# Fitting a nanobody to the strands of a fibronectin type-III domain

A site with exposed aromatic rings beside asparagine, serine and threonine poses a double problem: a binder has to cover the rings with nonpolar groups while offering hydrogen bonds to the polar groups it buries. Here, a nanobody faced such a site on a fibronectin type-III domain-containing protein from Xiphophorus maculatus. Every structure and binding outcome below was computed, not measured.

Target sequence: GVKQVVTNLSVFNVTTSSLFVYWTKPKGNSSFYRVHWKGGRINDQINVSETSLTISNLTAGEQYTITVSAVAADKLTEGKSETVVIYTSK

Starting nanobody: QVQLQESGGGLVQPGGSLRLSCAASGSSIEDHVAGWYRQAPGKQREPVAISVSEDILRYAEPVKGRFTISRDNAQNKVYLQMNSLKPEDTAVYYCWLRDGETGEESWGQGTQVTVSS

Numbering runs sequentially along each chain, without an antibody numbering scheme, and all mutations are in the binder.

In the starting model, binder V33, P47, I50, V52 and R58 covered an aromatic patch formed by target F12, F20 and Y22. In the binder's CDR3 loop, R98 and G100 met a polar edge made of target N8, S10 and T24.

## The polar edge and its neighbours

The mutant H32Y+R98V was predicted to bind much more weakly than the starting design. Binder H32 had no steady contact, but R98 had rested against target N8 and hydrogen-bonded to its backbone and to target S10. A valine side chain can form neither bond, a plausible reason why the mutant could not be placed reliably on the target.

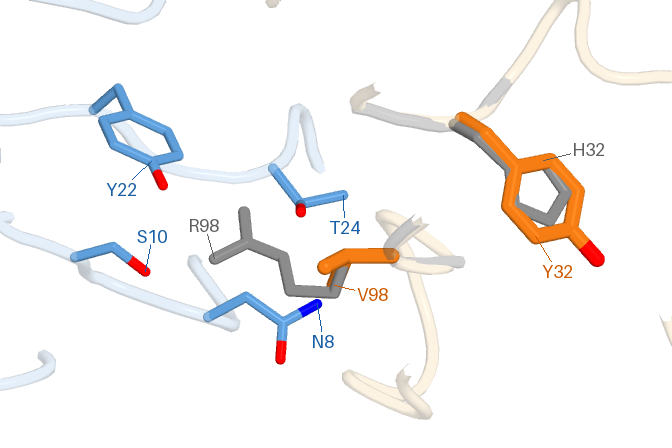
H32Y+R98V laid onto the earlier pose, with old side chains in gray, new ones in orange, and target N8, S10, Y22 and T24 in blue. Only one of the repeated predictions is pictured each time, with dashes for its possible hydrogen bonds; the text counts only contacts that most of the models share.

R98Q+G100D was expected to hurt. Glutamine can donate hydrogen bonds but lacks arginine's reach, and aspartate may have constrained the backbone where binder G100 had bonded to target N8 and T24. No dependable pose emerged, and the two effects could not be separated.

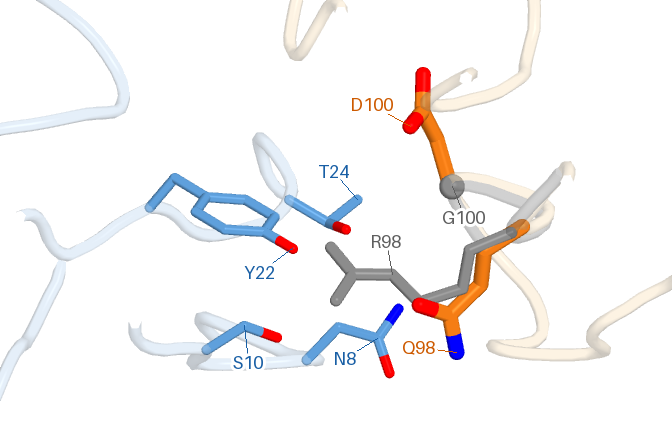
R98Q+G100D laid onto the earlier pose, with target N8, S10, Y22 and T24.

With V52I+G103T, binding was predicted to be worse. Binder V52 had leaned on target Y22, while binder G103 had only grazed target N8. Both mutations added bulk, so crowding was possible, but the mutant's placement was too uncertain to show it.

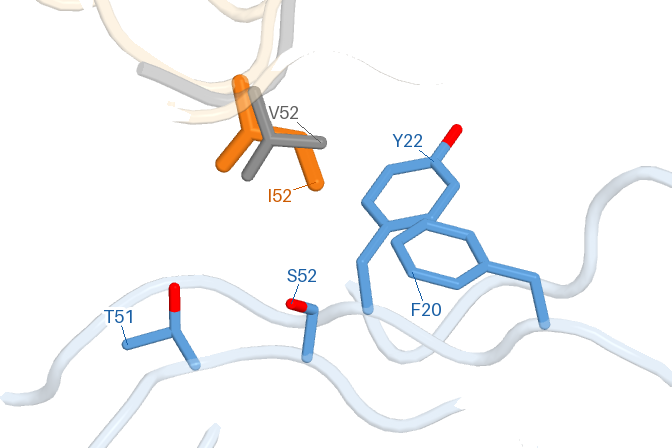
V52I with target F20, Y22, T51 and S52.

R98V alone was predicted to be very harmful. It removed the side chain that bonded to target N8 and S10, and left no convincing pose. In the starting design, this one substitution was therefore enough for a large loss, without H32Y.

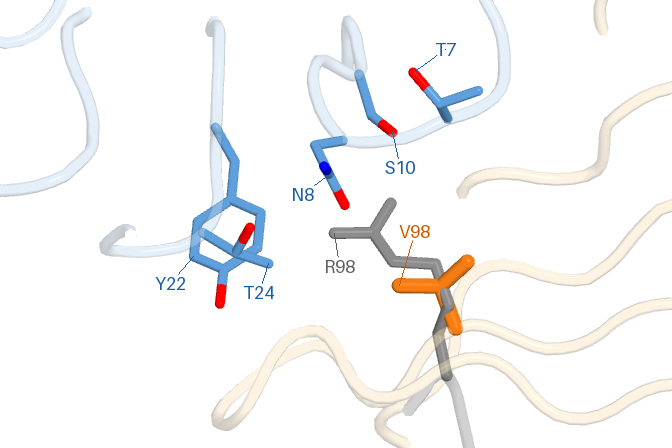
R98V with target T7, N8, S10, Y22 and T24.

## CDR2 over the aromatic patch

I50V+I56D was predicted to bind far worse than the starting design. Binder I50 had lain against target F12 and Y22, and binder I56 had brushed target F20 and S52. Trimming a nonpolar contact or putting a charge near the rings could each have been costly, though there was no reliable structure to check.

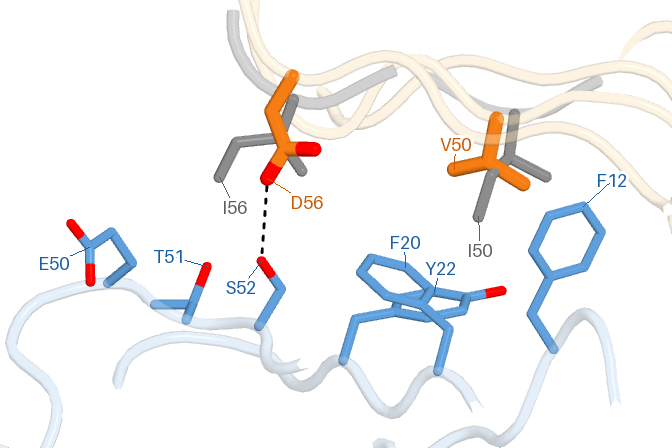
I50V+I56D with target F12, F20, Y22 and S52.

The pair I50L+R58L was predicted to be harmful. Leucine moved the branch point of the side chain covering target F12 and Y22, and also replaced the long arginine that had stretched across target F12 and F20. The resulting pose was uncertain, suggesting that nonpolar character alone did not ensure a fit.

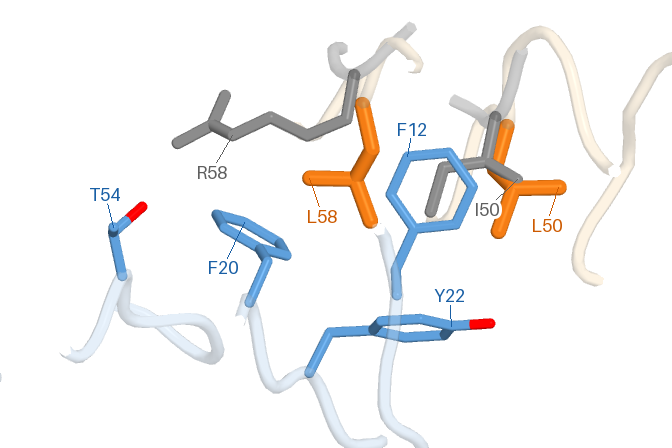
I50L+R58L with target F12, F20, Y22 and T54.

## CDR3 and the centre of the interface

R98V+G100E was predicted to bind more tightly, and became the best design so far. The binder shifted on the target: its V98 now sat against target T24, and its E100 lightly touched target K25. Binder V52 left target Y22, but the binder's framework residue Y37 settled against target N8 and hydrogen-bonded to both N8 and S10.

The tyrosine thus seemed to take over the arginine's polar partners. Since R98V alone had been very harmful, G100E made the difference, although its one faint contact did not explain how. A mutation's effect can depend heavily on its neighbours. Both mutations were carried forward.

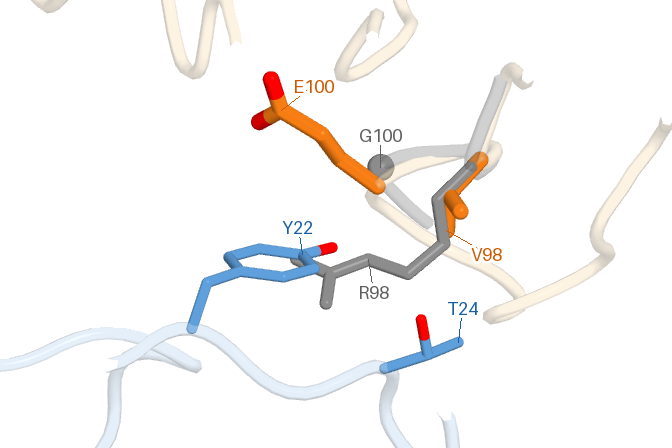
R98V+G100E with target Y22 and T24, the old binder laid onto the new pose.

Adding I50Y+G103L to this design was expected to hurt badly. A large ring replaced the isoleucine on target F12 and Y22, and leucine replaced a glycine that had skimmed target T24 and K25. Either could have crowded the interface, and the complex was no longer modelled with confidence.

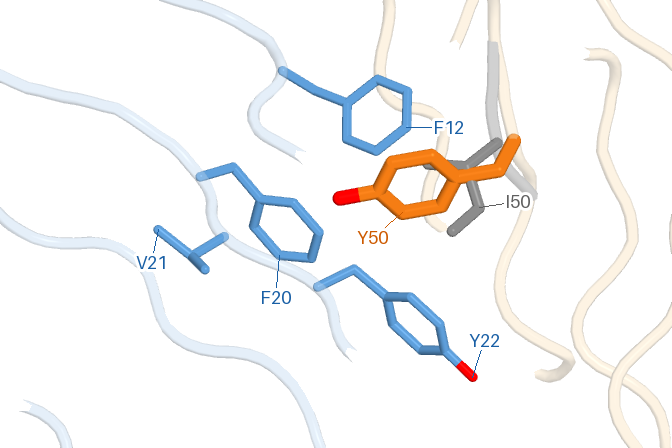
I50Y laid onto the earlier pose, with target F12, F20, V21 and Y22.

The single mutant I50F was predicted to bind much more weakly. Aromatic rings often pack well together, yet no trustworthy pose remained once phenylalanine replaced the isoleucine against target F12 and Y22. The space probably suited the smaller, branched side chain better.

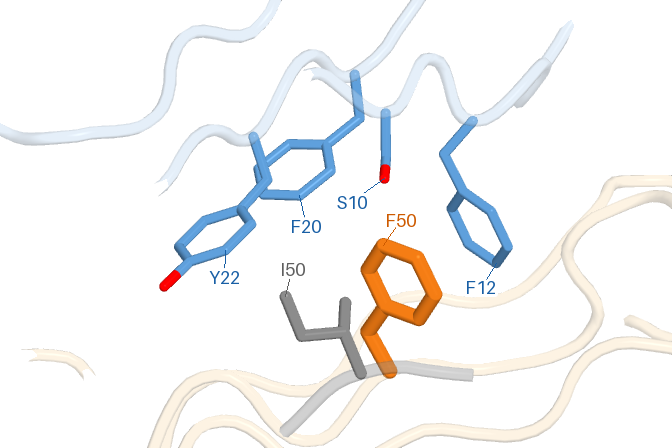
I50F with target S10, F12, F20 and Y22.

For W96I+E105Q, the prediction was far worse binding. Binder W96 had covered target N8 and Y22, while binder E105 had hydrogen-bonded to target T7 and T24. The mutant had no well-defined placement, and the loss of the broad ring, the charge or both could have been responsible.

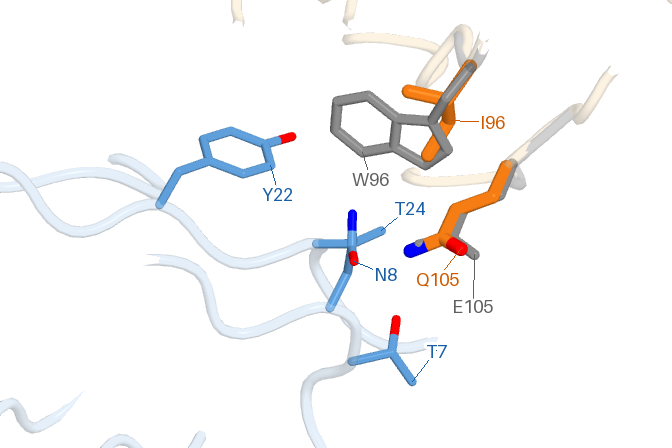
W96I+E105Q laid onto the earlier pose, with target T7, N8, Y22 and T24.

## The borders of the aromatic patch

R58Y was predicted to be helpful, and joined the best design so far. Tyrosine lay against target F12, N13 and F20, just as arginine had in this pose. Elsewhere, binder K64 gained a hydrogen bond to the backbone of target V14, and binder V52 lost a contact with target F20. The benefit may have come from a subtly different seating on the same partners.

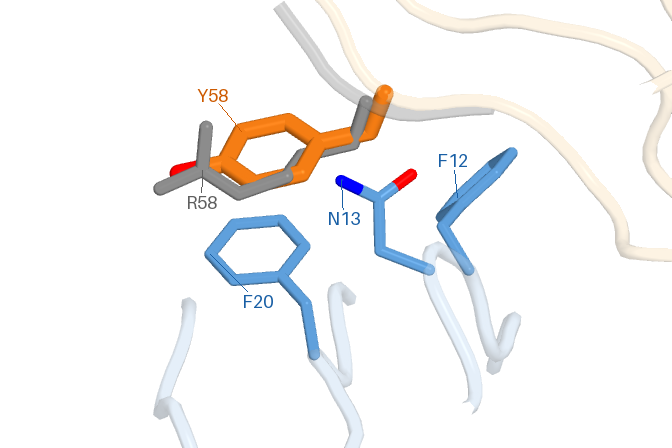
R58Y with target F12, N13 and F20.

V52I, tried alone on this design, was predicted to bind much worse. Valine had no steady contact at this stage, whereas isoleucine reached target F20 and Y22. However, the bond from binder K64 to target V14 disappeared. The extra bulk may have nudged the binder out of position, a reminder that new contacts need not improve an interface.

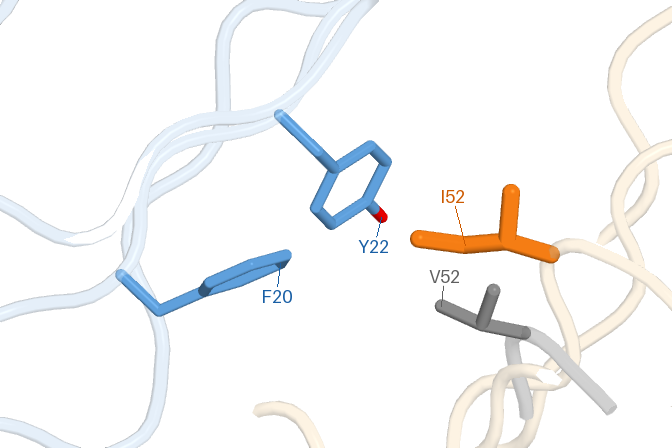
V52I with target F20 and Y22.

The reversion E100G was expected to be very harmful. In the best design so far, binder E100 hydrogen-bonded to target Y22. Glycine removed that side chain and probably loosened the loop, leaving no reliable pose. This agreed with the earlier sign that binder V98 depended on the glutamate.

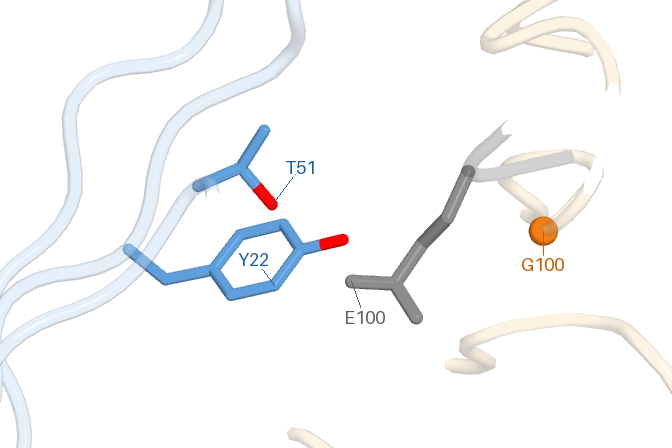
E100G laid onto the earlier pose, with target Y22 and T51.

## The rim of the interface

T102Y was predicted to be harmless, with about the same binding, and was not kept. Threonine had grazed target K25, and tyrosine made only glancing contact with target K25 and K27. The ring apparently found little to rest on there.

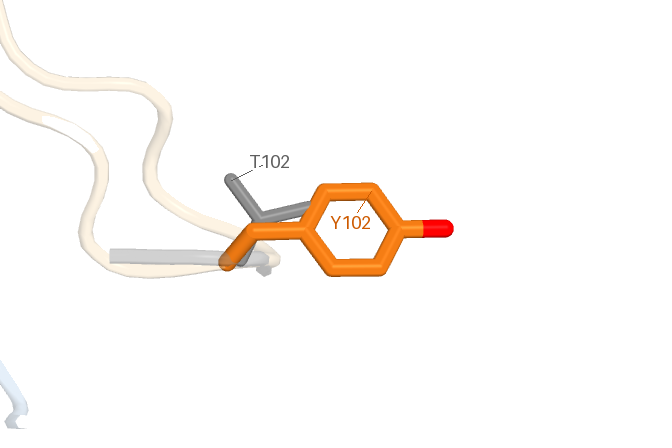
T102Y, with no target residue close enough to be drawn.

The mutant H32Y+I56K was predicted to bind better, and both mutations entered the best design so far. Neither position touched the target steadily before or after. Binder V52 regained target Y22, while the backbone of binder E101 lost a hydrogen bond to target K25. These contacts did not clearly explain the gain, and neither mutation could be credited alone.

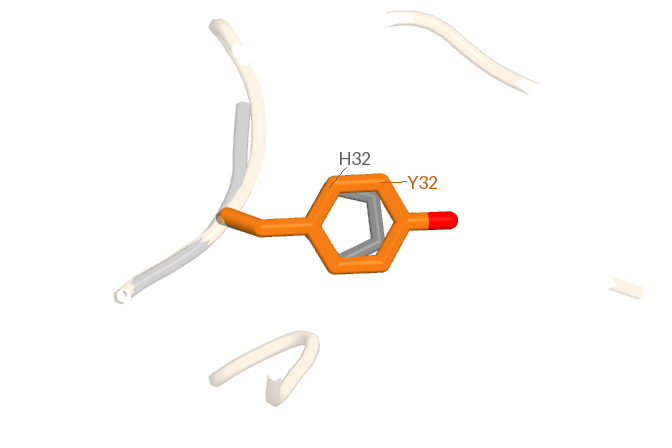
H32Y, with no target residue near enough to be shown.

L57T+E104Y was expected neither to help nor to hurt, and was left behind. Binder position 57 brushed target N13 with either side chain, and binder position 104 had no steady partner in either form. Such sparse contact was consistent with the neutral result.

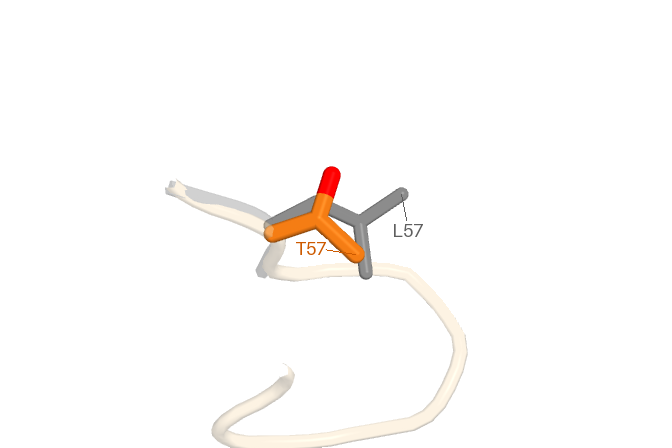
L57T, with no target residue within drawing range.

## CDR2 beside target N13

Y58W was predicted to bind far more weakly. Tyrosine had fitted against target F12, N13 and F20, but the tryptophan mutant could not be positioned with any certainty. Its fused rings may have been too wide for the site.

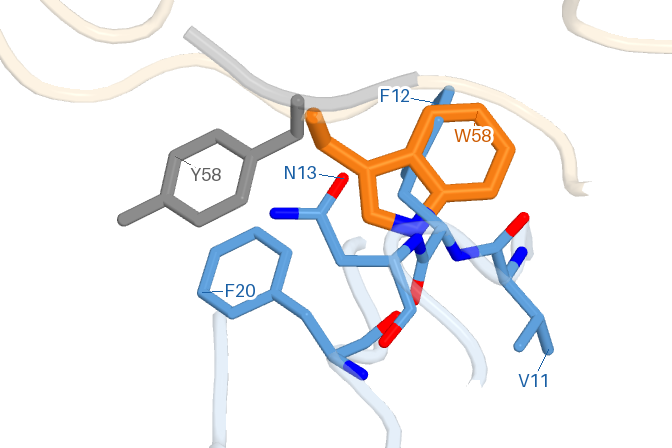
Y58W laid onto the earlier pose, with target V11, F12, N13 and F20.

With Y58K, predicted binding was about unchanged, so tyrosine stayed. Lysine lay against the same target residues, presumably using its hydrocarbon stem, and binder V52 picked up target F20. A ring was thus not essential here, and fit seemed to matter more than charge.

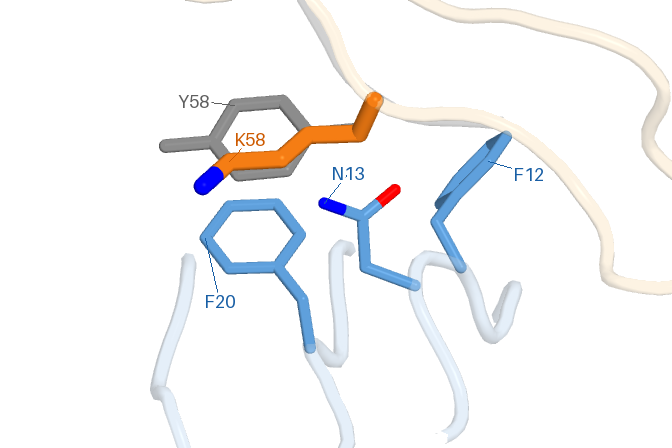
Y58K with target F12, N13 and F20.

L57E+G103L was expected to hurt greatly. Binder position 57 still only skimmed target N13, while binder L103 pressed against target K25, which glycine had merely brushed. Binder V98 lost target T24, binder E100 lost its bond to target Y22, and binder V52 moved from target Y22 to F20. The leucine may have displaced CDR3, but it was never tested alone.

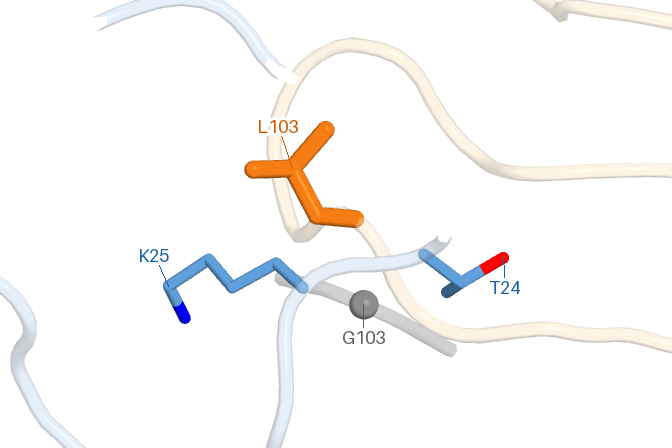
G103L with target T24 and K25.

## The interface as a whole

The best design overall carried H32Y+I56K+R58Y+R98V+G100E. It was predicted to bind far better than the start, with a confidently modelled interface.

Final nanobody: QVQLQESGGGLVQPGGSLRLSCAASGSSIEDYVAGWYRQAPGKQREPVAISVSEDKLYYAEPVKGRFTISRDNAQNKVYLQMNSLKPEDTAVYYCWLVDEETGEESWGQGTQVTVSS

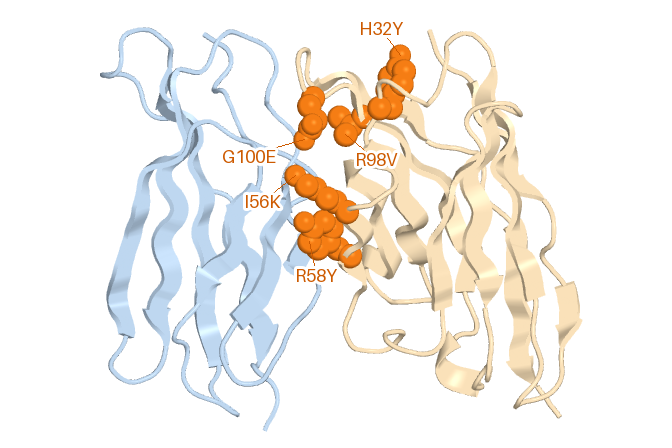
The final complex, with the target in pale blue, the binder in pale orange, and side chains that differ from the start as orange spheres.

Over the target's aromatic patch, the predictions favored compact nonpolar side chains at binder V33, P47, I50 and V52, with tyrosine or lysine at position 58. Beside the patch, the backbone of binder Y59 bonded to target N13, and binder K64 to the backbone of target V14.

At the polar edge, they favored a hydrogen-bonding partner for target N8 and S10, finally supplied by binder Y37, with the broad rings of binder W96 and W107 against N8. Binder V98 and E105 met target T24. That valine was favored only alongside glutamate at binder position 100, which in the final model bonded to target Y22 and T51.

The predictions argued against extra bulk in the form of a ring at binder position 50, isoleucine at 52 or tryptophan at 58, and against pairing V98 with G100. G103L, W96I, E105Q and the other substitutions at position 50 also called for caution, though they were seen only in double mutants. Rim positions 102 and 104 accepted tyrosine without gain. Above all, the predictions favored a close, uncrowded cover for the target's rings, with hydrogen bonds for the polar groups beside them.